# Side-chain replacements in a minibinder against a bacterial STAS domain protein

Target, a bacterial STAS domain-containing protein: MQKQADIMIENHHLVVTGDLQFANVMLVYQKSLQQISSCHELVFDFSRLQSSDSSGLALMVEWIRLARQQNKKIRFEHLSEDILSIAKAAGIDGMFNGKNG

Starting minibinder, 93 residues: EEEEEEEEEEEVKEFVEQFPDFLKNLKESFEKAKYNPDYRILLIAAILDFLKFVVFRKKEEEKEEDEEFKKYLDELEEYYRELLEIVLKLAIQ

Predicted complex (target, then binder):
């Protein structure tokens, strides 16, 4: 069974799709680098993401690091219950609510 | 009945053993994570996966009266929460 995830720009949002997992998270990260470079503000939309394991949250942490290094604002929209559950269990859900400025 | 308790402890041991290289060489892992985003993402993902597993197992263990196992799970959670805090400082700072 193959599982794939992707990221694309739609209406100036970075839309994450498919199923994020350890096997594909690096490909999504690498693709995101080119797209991030063309955005002044980073808005990641998870409304079309079908599922994620902990690698999705780890990827989000790396995206926050990139945004800080580039002095760009970042926010995450439509985070799934899967991602929020992991973030709460780890005690880091505050990193993604937009007040971590 | 007795098999159920033994399976739970073995399940935790098997899960922890999936990450021996990351956790055995913590200094080396942190140095790699400082400069290598590929390694950093996977390291954070592994720590998060472990914390999720431990928190889930602690909820199931509330039904049991094995105080030593409960204490072991508490210690594991605290250890990996500290580890996550350190790695996040490397990533976000």
């Amino acid at each position: 069974m193959q599982k794939q995830a992707d990221i694309m720009i739609e209406n100036h949002h970075l839309v994450v799709t498919g199923d994020l997992q350890f096997a594909n998270v690096m490909l999504v990260y690498q693709k995101s680098l080119q797209q991030i470079s063309s955005c002044h503000e980073l808005v990641f939309d998870f409304s079309r993401l079908q599922s994620s394991d902990s690698s999705g949250l780890a990827l989000m942490v790396e995206w926050i690091r990139l945004a800080r290094q580039q002095n760009k604002k970042i926010r995450f929209e439509h985070l799934s219950e899967d991602i929020l559950s992991i973030a709460k269990a780890a005690g880091i859900d505050g990193m993604f609510n937009g007040k971590n400025g | 009945e007795e098999e159920e308790e033994e399976e739970e402890e073995e399940e935790v041991k098997e899960f922890v053993e999936q990450f021996p290289d990351f956790l055995k060489n913590l200094k080396e892992s942190f140095e790699k994570a400082k400069y290598n985003p590929d390694y950093r993402i996977l390291l954070i993902a592994a720590i998060l996966d472990f914390l999720k597993f431990v928190v889930f197992r602690k909820k199931e263990e509330e039904k049991e009266e094995d105080e030593e196992f409960k204490k072991y799970l508490d210690e594991l959670e605290e250890y990996y929460r500290e580890l996550l805090e350190i790695v996040l400082k490397l990533a976000i700072q």

The site was a mostly helical face of the target. Its hydrophobic surface included F22, V25, M26, Y29, L57, A58, V61, I86, A89 and A90, alongside polar S54 and charged E62, R65 and R68. The binder met it with helices 2 and 3. All structures and binding effects here came from computation, with an interface score standing in for experiment.

## D38→A/R40→L/D49→P

These replacements were predicted to weaken binding greatly, leaving no reliable pose. In binder helix 2, D38 had hydrogen-bonded to target Q30, and R40 had formed a salt bridge with target E62. Neither new side chain could do the same. D49 had only grazed the target, but proline there may have disrupted the helix.

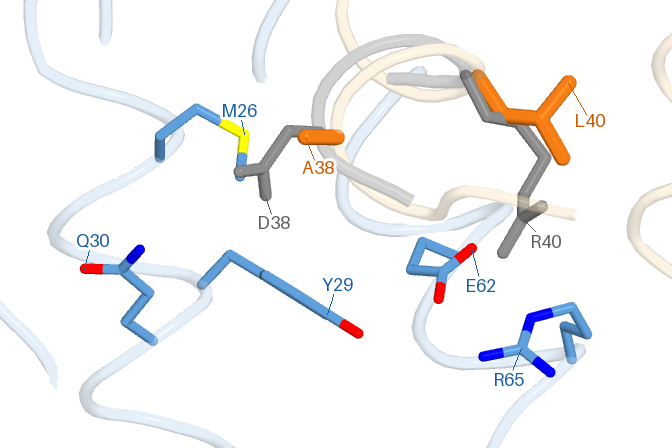
Close-up of D38→A/R40→L near target M26, Q30, E62 and R65, with old side chains gray, new ones orange and target residues blue. Each close-up shows one of several predicted models, with close polar atoms joined by dashes; the text follows the consensus of the predictions, so the two can differ.

## R40→G/I41→N/I92→P

Predicted affinity was far lower, and the complex could not be modelled confidently. Binder I41 had sat against target V25, M26, Y29, A58 and E62, a largely greasy patch ill suited to asparagine. Binder I92, ending helix 3, had covered target V61 and M95. With the salt bridge also removed, no single cause stood out.

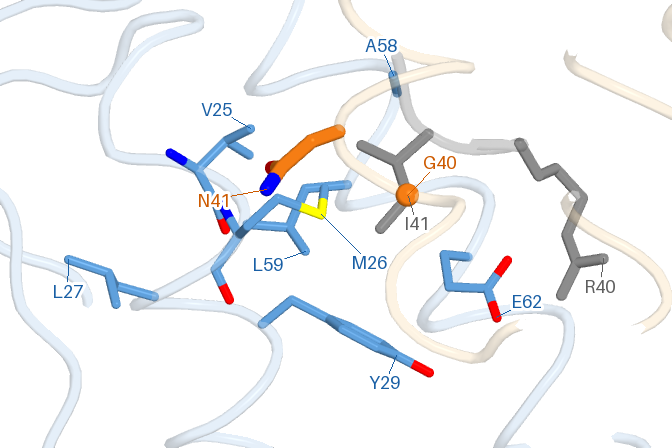
Close-up of I41→N/R40→G, laid onto the earlier pose, with target V25, M26, Y29, A58 and E62.

## R40→A/A45→G

This pair was expected to reduce affinity sharply, again without a dependable pose. Alanine could not replace the charge of binder R40, while glycine removed the methyl group that binder A45 had rested on target F22 and S55.

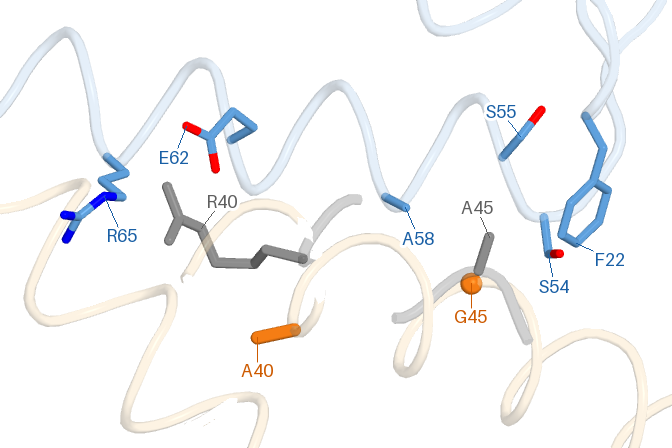
Close-up of A45→G/R40→A, laid onto the earlier pose, with target F22, S54, S55, E62 and R65.

## L51→S/V55→A

The design was far inferior by the score, and its placement was uncertain. Binder L51 and V55, further along helix 2, had touched target A90 and A89, respectively. Shortening both probably left those small alanines uncovered.

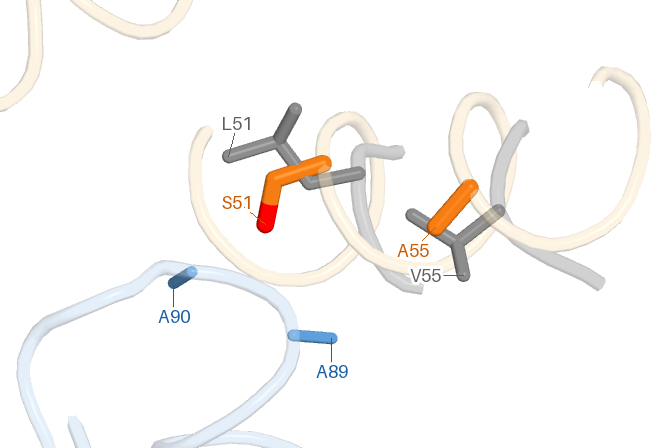
Close-up of L51→S/V55→A with target A89 and A90.

## I44→K/L48→F/D49→E

Predicted affinity was lower, despite new contacts. Binder K44 formed a salt bridge with target E62, F48 reached beyond target L57 and A58 to V61, A90 and I92, and E49 hydrogen-bonded to target S54. However, E49 sat near the like charge of target D53, and the hydrogen bonds from binder D38 and A45 disappeared. Repulsion or crowding may have outweighed the gains.

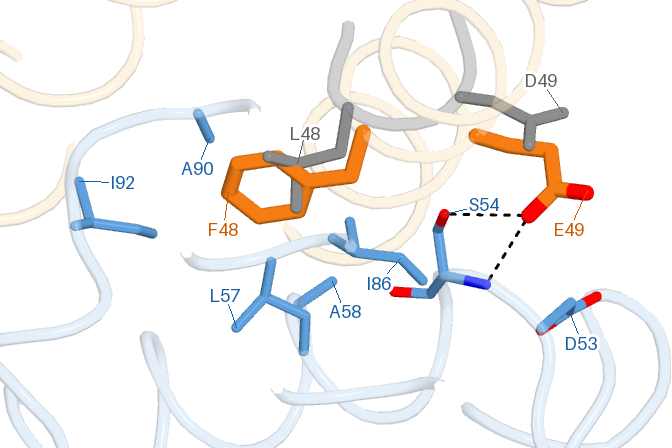
Close-up of L48→F/D49→E with target D53, S54, L57, A58, A90 and I92.

## D38→A/L48→M/L88→M

This combination was predicted to diminish binding. Binder A38 still touched target M26 but lost the Q30 hydrogen bond. Both methionines reached target I92, with M48 giving up target A58. Their flexibility may have made them poorer fillers than leucine.

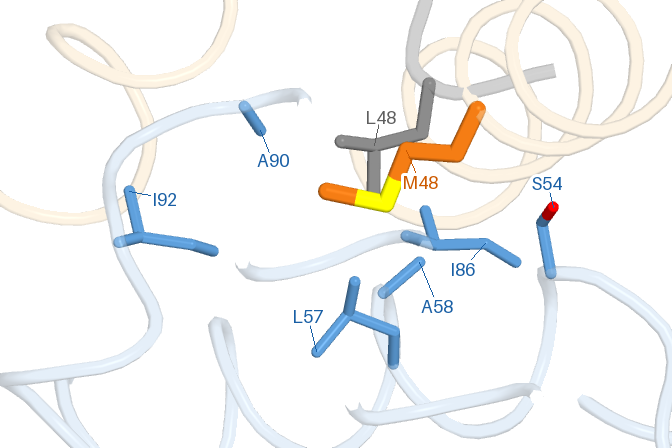
Close-up of L48→M with target L57, A58 and I92.

## R40→I/I92→N

These replacements were expected to reduce affinity severely, and no convincing pose emerged. Binder position 40 lost its charge beside target E62, while position 92 turned polar opposite hydrophobic target V61 and M95. Either mismatch could have contributed.

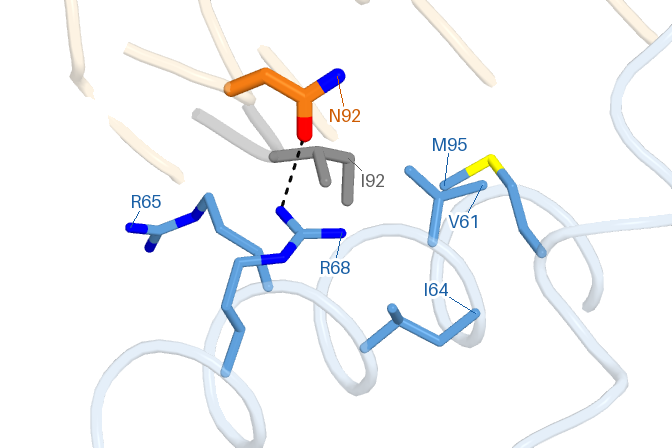
Close-up of I92→N with target V61, I64, R65, R68 and M95.

## P37→A/A91→V

This pair was predicted to strengthen binding and became the best design so far. Binder A37 kept proline's contact with target Y29 at the start of helix 2. In helix 3, V91 lay against target R65, where A91 had made a backbone hydrogen bond. Valine may have suited the arginine's aliphatic stem, though its effect was not separated from that of A37.

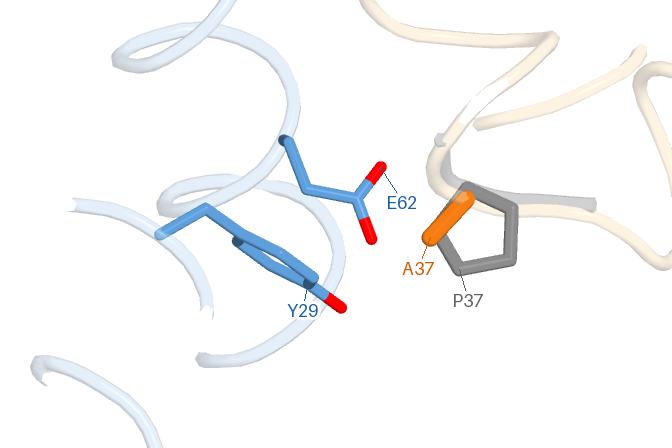
Close-up of P37→A with target Y29 and E62.

## A45→G/I92→L

Predicted affinity was higher than for the best design so far, and both replacements were kept. Binder G45 only brushed target F22, S54 and A58. Binder L92 retained isoleucine's contacts with target V61 and I64, added R65, and made a backbone hydrogen bond with R68. Binder L84 also gained contact with target I92, suggesting that helix 3 had settled more snugly.

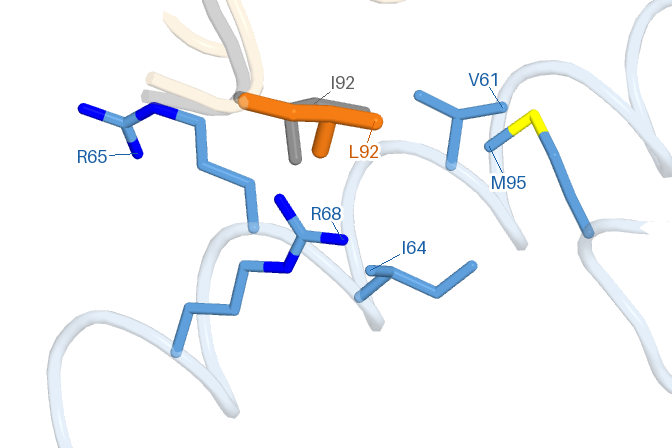
Close-up of I92→L with target V61, I64, R65 and R68.

## A37→W/R40→A

The result was far inferior by the score. Binder A37 had touched target Y29 and E62, and R40 had paired with E62, but neither new residue held a steady contact. Tryptophan's bulk, the missing salt bridge or both may have displaced this end of helix 2.

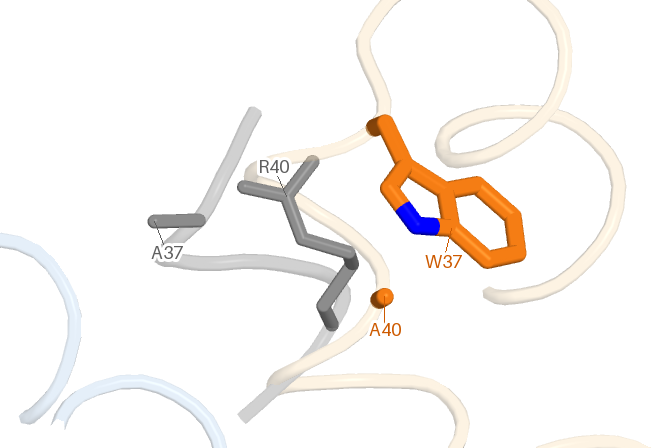
Close-up of A37→W/R40→A, with the old binder laid onto the new pose and no target residues drawn.

## A33→H/D38→E/L51→H

This set was expected to enhance affinity and was carried forward. Binder E38 stayed on target M26 and H51 on target A90, while H33 in helix 1 made no lasting contact. Binder L48 gained target I86 and D49 gained target F22, but other contacts, including those of binder V55 and R81 with target A89, were lost. The contacts did not clearly explain the improvement.

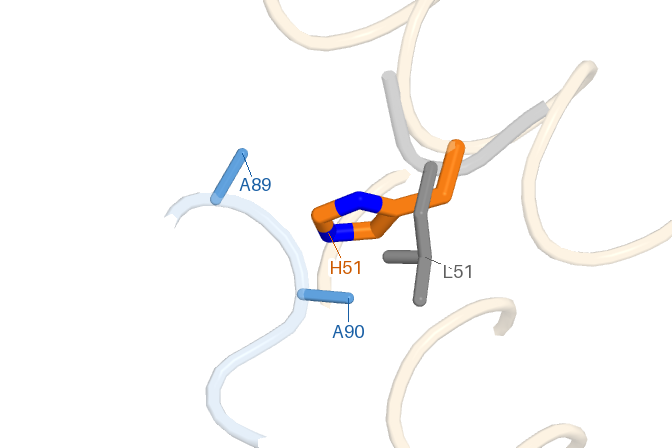
Close-up of L51→H with target A89 and A90.

## F19→R/G45→A

Predicted affinity was essentially unchanged, so neither replacement was kept. Binder position 19 lay outside the interface. Alanine at 45 regained target F22 and S55, while binder L42 lost target F22 and L48 lost target I86. Either small residue seemed acceptable at 45.

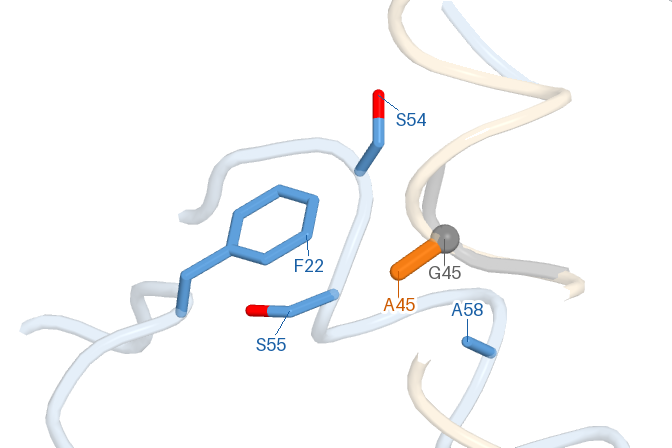
Close-up of G45→A with target F22, S54, S55 and A58.

## L42→N/D49→G/F50→N

These replacements were predicted to boost binding, giving a new best design so far. Binder positions 42 and 49 largely withdrew from target F22, and 50 remained out of contact. G49 kept the backbone hydrogen bond to target S54, and G45 gained one. Binder K52 picked up target I86, although V91 left target R65. Removing the side chain at 49 may have let helix 2 approach S54 more closely.

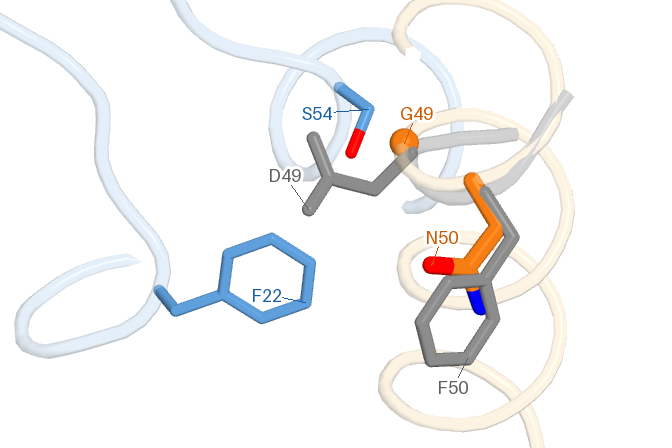
Close-up of D49→G/F50→N with target F22 and S54.

## Y35→K/N36→S/K52→D

The design was about level by the score and was not adopted. Binder loop positions 35 and 36 had no stable target contacts before or after. Binder D52 touched target I86 as lysine had, suggesting that this contact depended little on charge.

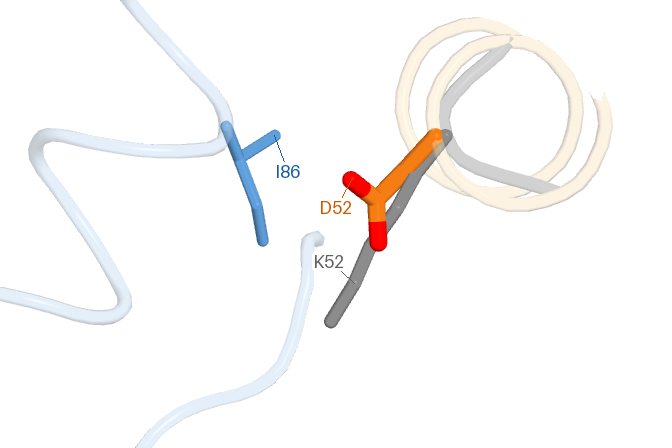
Close-up of K52→D with target I86.

## E3→K/E5→I/R81→K

Predicted binding hardly changed, and the best design so far stood. Binder positions 3 and 5, in helix 1, did not engage the target. In helix 3, K81 lost arginine's packing and hydrogen bond to the backbone of target A90, so that interaction appeared dispensable here.

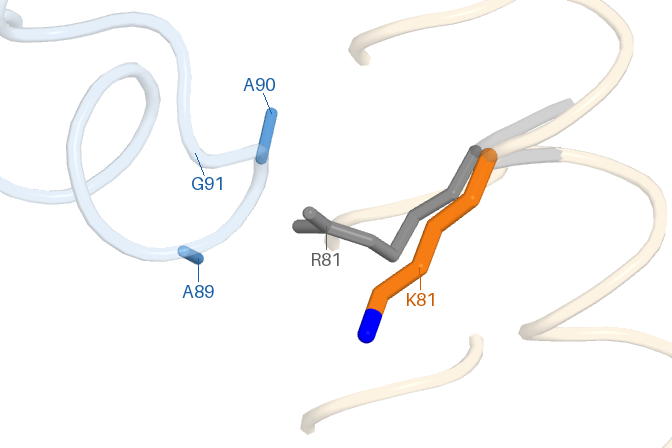
Close-up of R81→K with target A89, A90 and G91.

## A37→K/I44→V/L84→R

This combination was predicted to weaken binding substantially. Binder K37 still met target Y29, and V44 still met target A58 and V61. R84 hydrogen-bonded to the backbone of target A90, while binder R81 lost that bond and H51 lost target A89. A charge beside hydrophobic target I92, or looser packing from the smaller valine, may have been costly.

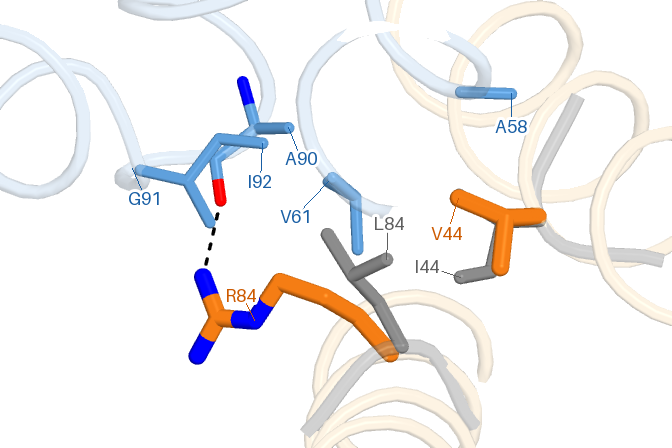
Close-up of L84→R/I44→V with target A58, V61, A90 and I92.

## A37→L/L48→M/R81→Q

Predicted affinity was lower. Binder L37 spread from target Y29 to M26 and E62, while I41 lost target V25 and M26, perhaps nudged aside by the larger neighbor. Binder M48 kept target L57 and added I92, and Q81 lost target A90. Methionine at 48 had now appeared in two inferior designs, though never alone.

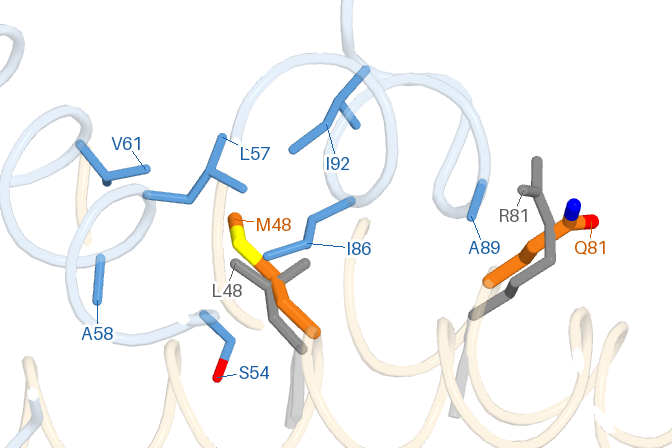
Close-up of L48→M/R81→Q with target L57, A89 and I92.

## The resulting design

The best design overall combined A33→H/P37→A/D38→E/L42→N/A45→G/D49→G/F50→N/L51→H/A91→V/I92→L. It had a confidently modelled interface and was far superior to the start by the score.

Its sequence: EEEEEEEEEEEVKEFVEQFPDFLKNLKESFEKHKYNAEYRINLIGAILGNHKFVVFRKKEEEKEEDEEFKKYLDELEEYYRELLEIVLKLVLQ

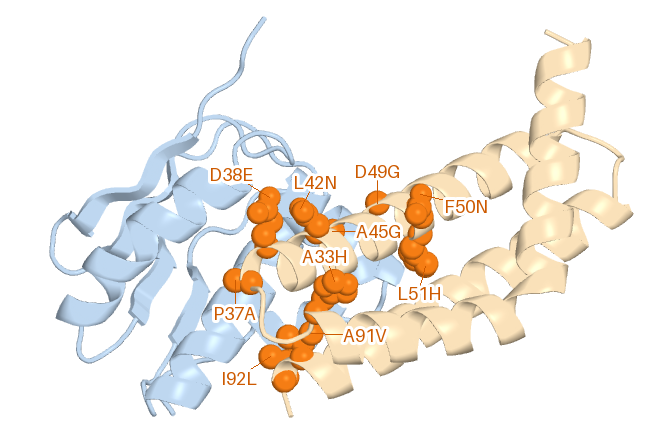
The whole final complex, with the target pale blue, the binder pale orange and side chains that differ from the start as orange spheres.

## What this target wants from a binder

The predictions favored an aliphatic core: binder I41 on target V25, M26 and Y29, I44 on A58 and V61, and L48 on L57. From helix 3, they favored leucines at 84 against target I92, and at 88 and 92 against target V61. They also favored binder R40 paired with target E62, despite nearby R65. Every design lacking that arginine fared far worse, although each carried other replacements.

Small residues suited binder position 37 beside target Y29, and positions 45 and 49, where glycine backbones hydrogen-bonded to target S54. Leucine or histidine at 51 covered target A90, while 52 and 81 tolerated some change.

Because replacements came in groups, the cautions are inferences. The predictions argued against bulk at binder 37, methionine or phenylalanine at 48, polar or charged residues at 41, 44, 84 and 92, proline at 49 or 92, and shortening 51 and 55 together.